# A helical minibinder for the molybdopterin synthase sulfur carrier

A phenylalanine on an N-terminal strand marked the surface examined here, part of the molybdopterin synthase sulfur carrier subunit from Gammaproteobacteria.

Target sequence: MITVLFFASLKETIGQGSMSVTLTDVKLSKLVEHIVSDQPSWREALTAENIVVSVNQEIVREDILISTGDEVAFLPPVTGG

Starting 91-residue minibinder: SLLAAIKEILRDAYEILRDQAKQAGIDVEEVKDIYDREVKKFFKANGLNEAGGSSFDDDDDSERISYDLAELAVKLLQLLKELKEKKKKKQ

This is the structural model for those sequences.
């Protein structure tokens, strides 16, 4: 089970601060597409430019592999714009 | 503003920590102490005052602060995870 966390304006837009996803061995981009396929209205929030993503307490800048037991957090940028 | 955006993210981070601590039976005041200490370190490291004494209107500064804030949030979640692991071992 993959744990997904949403912060700040993402939490408000999505309406919840966390969710669980039953997937393993998927790229981060595929995890996002899976979430959006279940909740299409979240696409713009989760694919926004300059969103910060962390996996297992490490900020990632590449499309890494996510496995069951991983924790993925989405944080919006603080640029205000 | 940049400070307002920072405070909003920090508030949400605390609420996540508090809720997860309650679910795990961890003392919320201990979590709040850790949160307050780490937030104070973050403000000092980035030249910010809690009263908003610094001004950052440069996009480059905002991007750097966004990454430092994300690292803080992740560090807080890691510290809570460690507290949860200690509690499991005691049970």
């Amino acid at each position: 089970m993959i744990t997904v966390l949403f912060f700040a304006s993402l939490k408000e837009t999505i309406g919840q601060g966390s969710m669980s996803v039953t997937l393993t061995d998927v790229k981060l981009s595929k995890l996002v597409e899976h979430i959006v396929s279940d909740q299409p209205s979240w696409r713009e929030a989760l694919t926004a430019e300059n969103i910060v993503v962390s996996v297992n307490q490490e900020i990632v800048r590449e499309d890494i592999l996510i496995s069951t037991g991983d924790e993925v957090a989405f944080l919006p940028p603080v640029t205000g714009g | 503003s940049l400070l307002a955006a920072i405070k909003e993210i920090l508030r949400d981070a605390y609420e996540i920590l508090r809720d997860q601590a309650k679910q795990a039976g961890i003392d919320v005041e201990e979590v709040k102490d850790i949160y307050d200490r780490e937030v104070k370190k973050f403000f000092k490291a980035n030249g910010l005052n809690e009263a908003g004494g610094s001004s950052f209107d440069d996009d480059d500064d905002s991007e750097r602060i966004s990454y430092d804030l994300a690292e803080l949030a992740v560090k807080l979640l890691q510290l809570l995870k460690e507290l949860k692991e200690k509690k499991k071992k005691k049970q």

All structures and binding outcomes were computational predictions, and none was measured. Each variant carried replacements in the binder and was compared with the baseline, the best design up to that point.

## Binder helices 1 and 3

The Q20V/A70I variant was predicted to engage the target less strongly than the starting design. It placed a branched hydrophobic side chain on each of helices 1 and 3. Neither design could be positioned reliably on the target, so contacts offered no explanation.

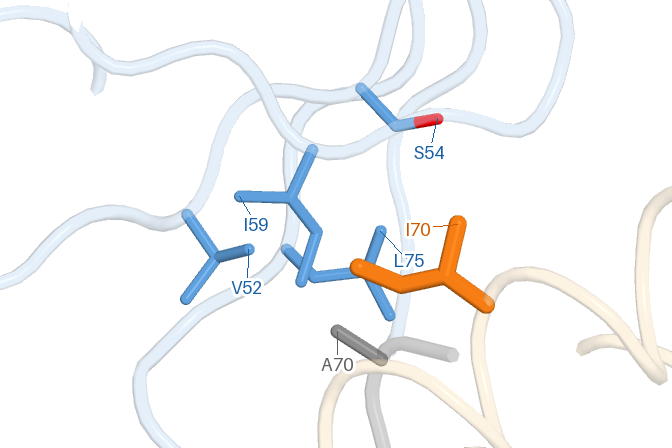
A70I with target V52, S54, I59 and L75, showing the old side chain in gray, the new one in orange and target residues in blue. Throughout, dashed lines are the polar contacts of just the one model drawn; the text goes by what most predictions agree on, which may be fewer bonds.

With A13I/Y67I/L69Y, the modelled binder held the target less firmly. Helix 1 gained bulk, and helix 3 lost an aromatic ring at one position while gaining one at another. The binding mode stayed unresolved.

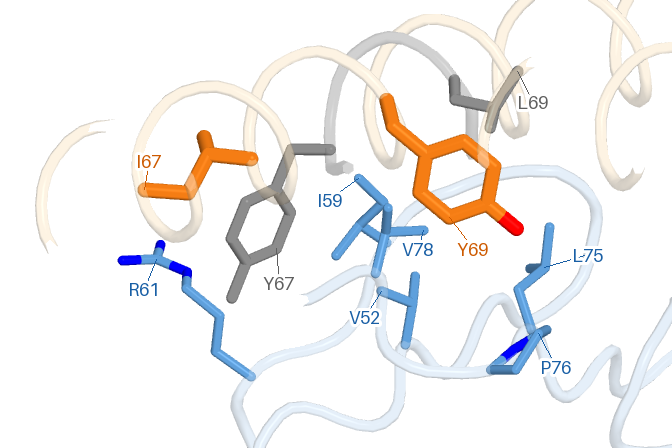
L69Y and Y67I with target V52, I59, R61, L75, P76 and V78.

The I9L/A73Y/V74M variant was expected to bind about as well as the baseline. A conservative change in helix 1 and larger side chains in helix 3 yielded no defined complex, and the starting design was retained.

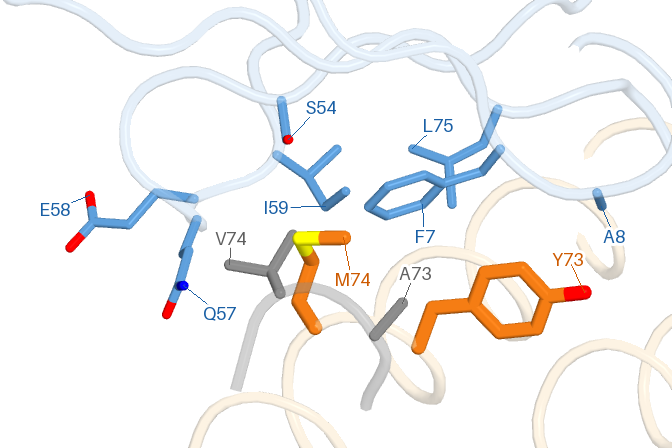
V74M and A73Y with target F7, Q57, I59 and L75.

For E15L/I65S/L69I/Q78F, the prediction was looser binding. Binder positions 15 and 78 became hydrophobic and position 65 became polar, but without a dependable structure the cause remained unknown.

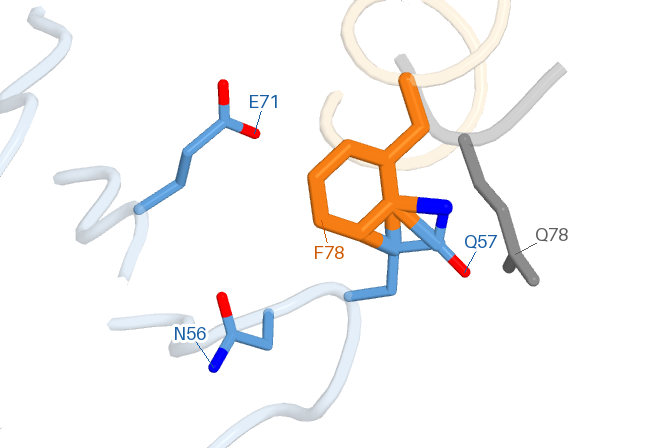
Q78F with target N56, Q57 and E71.

## The target's C-terminal tail and neighbouring strands

Given L2M/S66T, predicted binding rose, and this variant became the baseline. The binder now adopted a defined position. Its T66, on helix 3, lay against target P77 and V78 and hydrogen-bonded to the V78 backbone, while its M2 only grazed target V78, T79 and G80. Threonine keeps serine's hydroxyl and adds a methyl group, a plausible match for a tail offering both backbone polarity and nonpolar side chains. The two replacements were not tested separately, however.

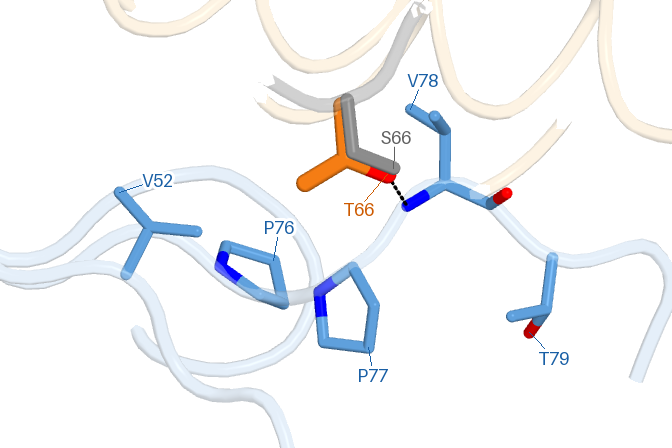
S66T with target V52, P76, P77, V78 and T79.

The A13I/A70L variant was computed to engage the target less strongly than the new baseline. Binder A13 had brushed target F7, and binder A70 had nestled against target V52, I59 and L75. With both enlarged, the complex was no longer well defined, perhaps because the helices lacked room to approach the strands.

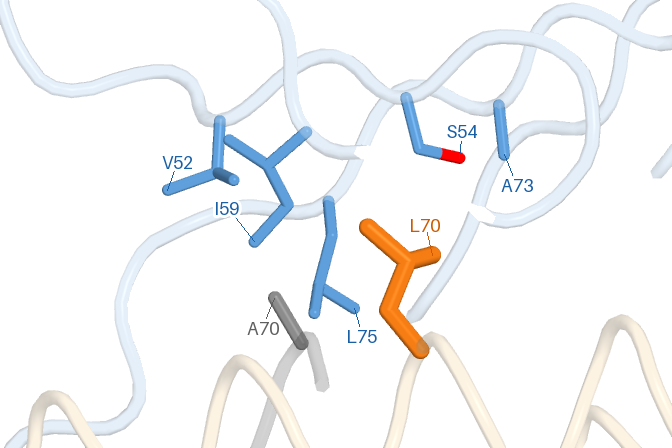
A70L with target V52, S54, I59 and L75.

With I16S/A70G, the binder was predicted to hold the target less firmly, and its placement became uncertain. Serine removed the hydrophobic bulk that had met target F7. Glycine removed the methyl facing target V52, I59 and L75, and also tends to destabilize helices. Either replacement could have been responsible.

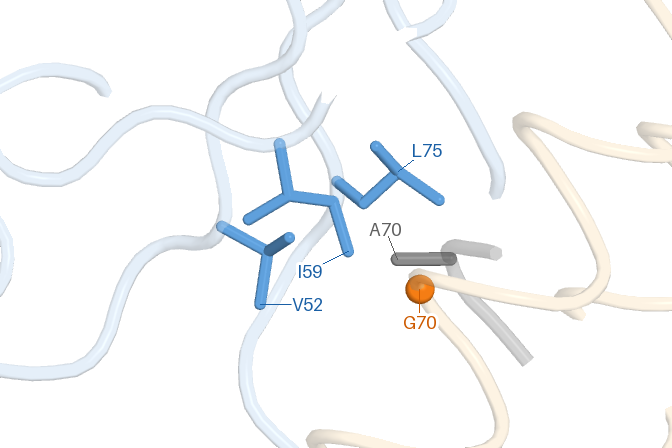
A70G with target V52, I59 and L75.

The D12E/S62H/I65Y variant was expected to bind less avidly than the baseline. Binder D12 had formed a salt bridge with target K11 and a hydrogen bond to the target A8 backbone. Binder S62 had bonded to the target V78 backbone, whereas binder I65 had no consistent partner. Longer side chains may have upset these polar contacts, but the variant gave no reliable structure to check.

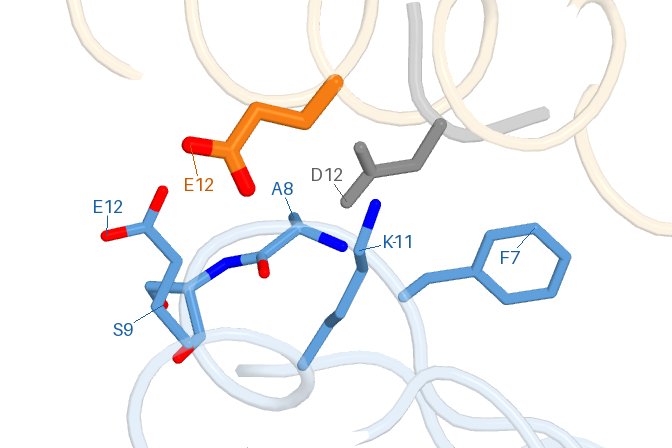
D12E with target F7, A8, S9, K11 and E12.

T66M/A73L was likewise predicted to be looser than the baseline. Methionine lacked the hydroxyl that binder T66 had offered the target V78 backbone, and leucine added bulk where binder A73 had met target F7. No settled binding mode remained, and the two effects could not be separated.

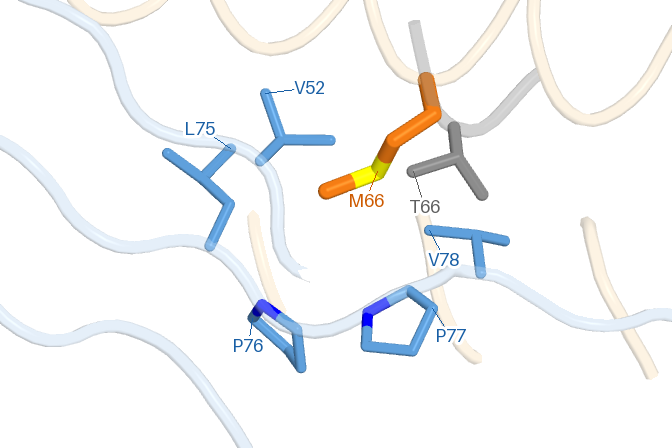
T66M with target V52, L75, P76, P77 and V78.

Given T66V alone, computed binding dropped, and the complex again lost definition. Valine closely matches threonine in shape but has a methyl in place of the hydroxyl. This suggested that nonpolar contact with target P77 and V78 was insufficient without the hydrogen bond to the tail's backbone. The L2M/S66T design remained the baseline.

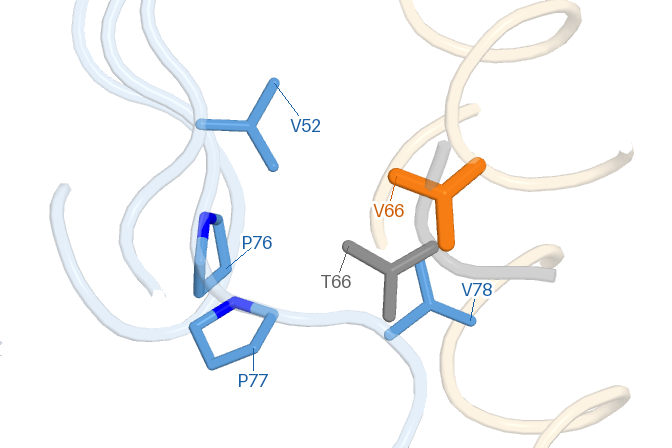
T66V with target V52, P76, P77 and V78.

## The surface around target F7

The A73V variant was predicted to engage the target far more strongly than the baseline and was carried forward. Alanine at this helix 3 position had contacted only target F7, whereas valine reached both F7 and L75. Its added methyl groups probably filled space between these hydrophobic residues. Tyrosine and leucine had brought no gain here, but both had come with other replacements in binders lacking T66, so they did not establish a size limit.

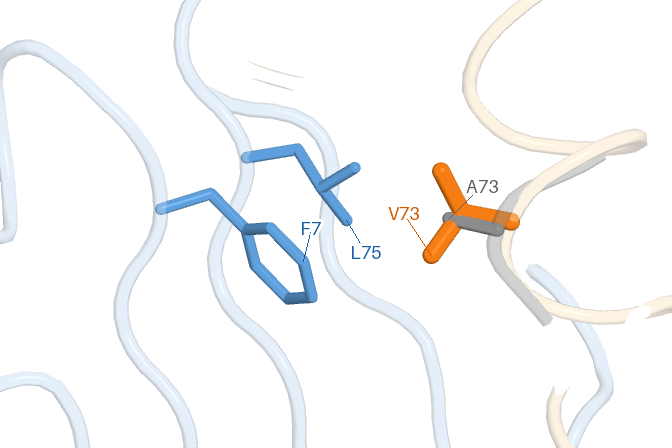
A73V with target F7 and L75.

With E8A/I9T/S62M/K90A, the modelled binder held the target more firmly, and all four replacements were kept. Alanine at binder position 8 preserved contact with target A8 while removing a negative charge close to target E12, which may have relieved repulsion. Binder I9 had rested on target P76, whereas threonine only skimmed target F7, A8 and L75. Binder position 62 met target T79 before and after, and position 90 had no lasting contact. No single replacement could be credited.

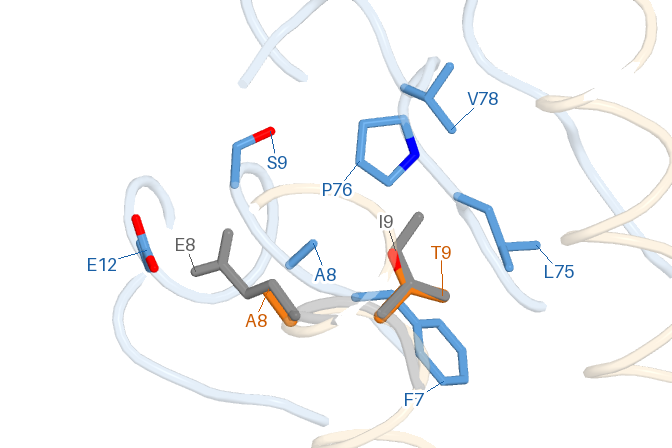
I9T and E8A with target F7, A8, E12, L75 and P76.

## Polar residues bordering the site

The Q20R/L72A/Q78R variant was expected to bind more avidly and became the baseline. Binder Q20 had scarcely reached target E71, but the longer, positively charged arginine formed a salt bridge with it. Binder R78 retained the contact with target Q57 and added a hydrogen bond to its backbone. Binder position 72 stayed out of steady contact, while binder A70 picked up packing against target L75. The new polar bonds were a plausible source of the gain, although neither was isolated.

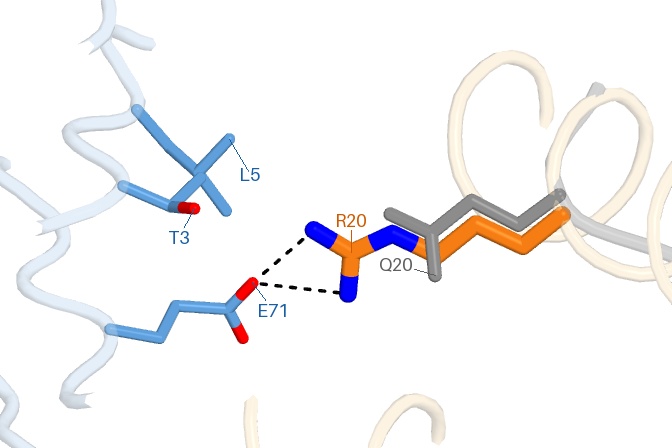
Q20R with target T3, L5 and E71.

D19S/M62E/L80M/K81R was predicted to be on par with the baseline and was not adopted. Binder R81 hydrogen-bonded to and lay against target Q57, which lysine had only brushed. Binder E62 settled against target T79, where methionine had by then made only glancing contact. Binder positions 19 and 80 had no regular partners in either form. Closer contacts thus did not guarantee a better prediction.

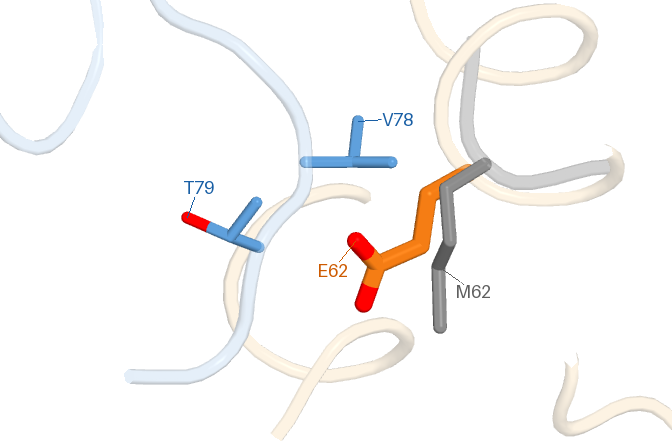
M62E with target V78 and T79.

## The helix faces opposite target I59 and F7

Given E71P, predicted binding dropped sharply. Proline still touched target I59, as the binder's glutamate had, but binder Y67 and A70 lost their packing against I59, and binder I65 lost target V78. Proline lacks the amide hydrogen needed for helical hydrogen bonding, so a distortion of helix 3 probably spread the damage to neighbouring turns.

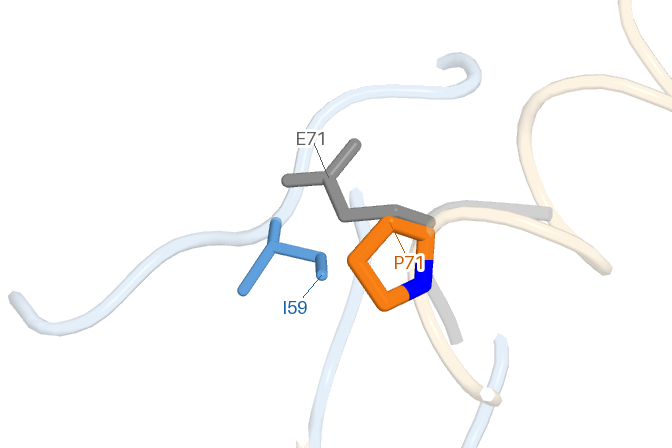
Binder E71P with target I59.

The M2W/D12M/Y67D variant was computed to engage the target far less strongly than the baseline. Binder M12 contacted target F6, F7 and G17 but gave up aspartate's bonds to target K11 and the A8 backbone. Binder D67 formed a salt bridge with target R61 in place of tyrosine's broad contact with target V52, I59 and R61. At binder position 2, the contact moved from target V78 to G80.

Elsewhere, binder A5, E15 and I16 lost their interactions with target V78, K11 and L5, respectively. New packing of binder M62 on target V78 and binder V74 on target I59 apparently did not compensate.

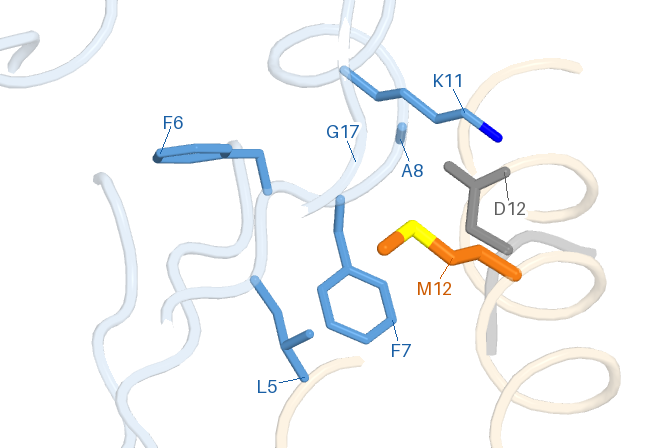
D12M with target F6, F7, A8, K11 and G17.

With S1R/A13G/E71D/L77Q, the binder was predicted to hold the target far less firmly. The shorter binder D71 kept only a marginal contact with target I59, while binder Q77 leaned on target Q57, where leucine had lightly touched target L5, Q57 and E71. Binder positions 1 and 13 still only grazed the target's tail and F7, respectively. These modest shifts did not readily explain so large a loss. Glycine and aspartate may have weakened the helices, and glutamine may have disturbed hydrophobic packing.

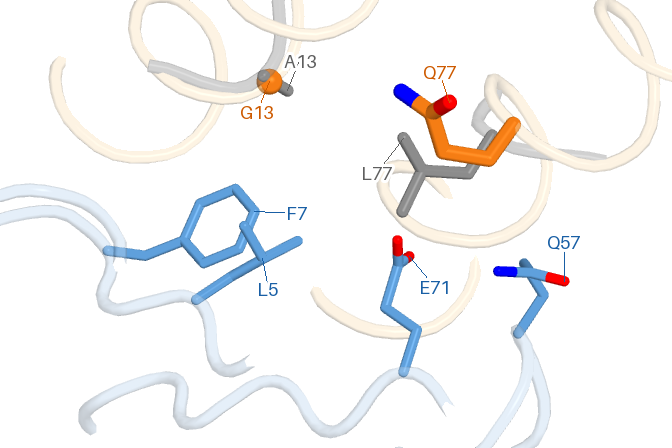
L77Q and A13G with target L5, F7, Q57 and E71.

## The assembled interface

The best design combined L2M/E8A/I9T/Q20R/S62M/S66T/L72A/A73V/Q78R/K90A. It had a well-defined modelled interface and was predicted to bind far better than the starting design.

Final sequence: SMLAAIKATLRDAYEILRDRAKQAGIDVEEVKDIYDREVKKFFKANGLNEAGGSSFDDDDDMERITYDLAEAVVKLLRLLKELKEKKKKAQ

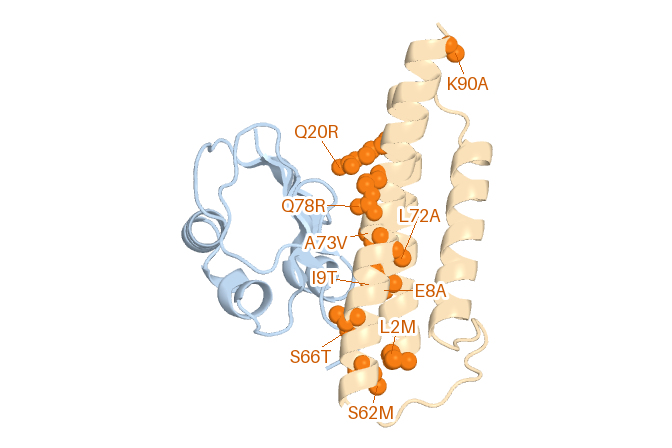
The final complex, with the target in pale blue, the binder in pale orange and side chains that differ from the start as orange spheres.

The predictions favored two intact helices covering the target's hydrophobic strands and tail. The clearest preferences, each supported by a single replacement, were threonine at binder position 66, bonding to the target V78 backbone, and valine at position 73, spanning target F7 and L75.

Combined replacements and modelled contacts further pointed to alanine at binder position 70 against target V52, I59 and L75, isoleucine at 16 against target L5 and F7, and tyrosine at 67 across target V52, I59 and R61. Around this core, the favored design paired binder D12 and E15 with target K11, binder R20 with target E71, and binder R78 with the target Q57 backbone, while leaving binder position 8 uncharged near target E12.

The predictions disfavored proline at binder position 71 and loss of the hydroxyl at 66. With less certainty, they also argued against glycine within the helices, bulk at 70, and giving up the binder's D12 or Y67.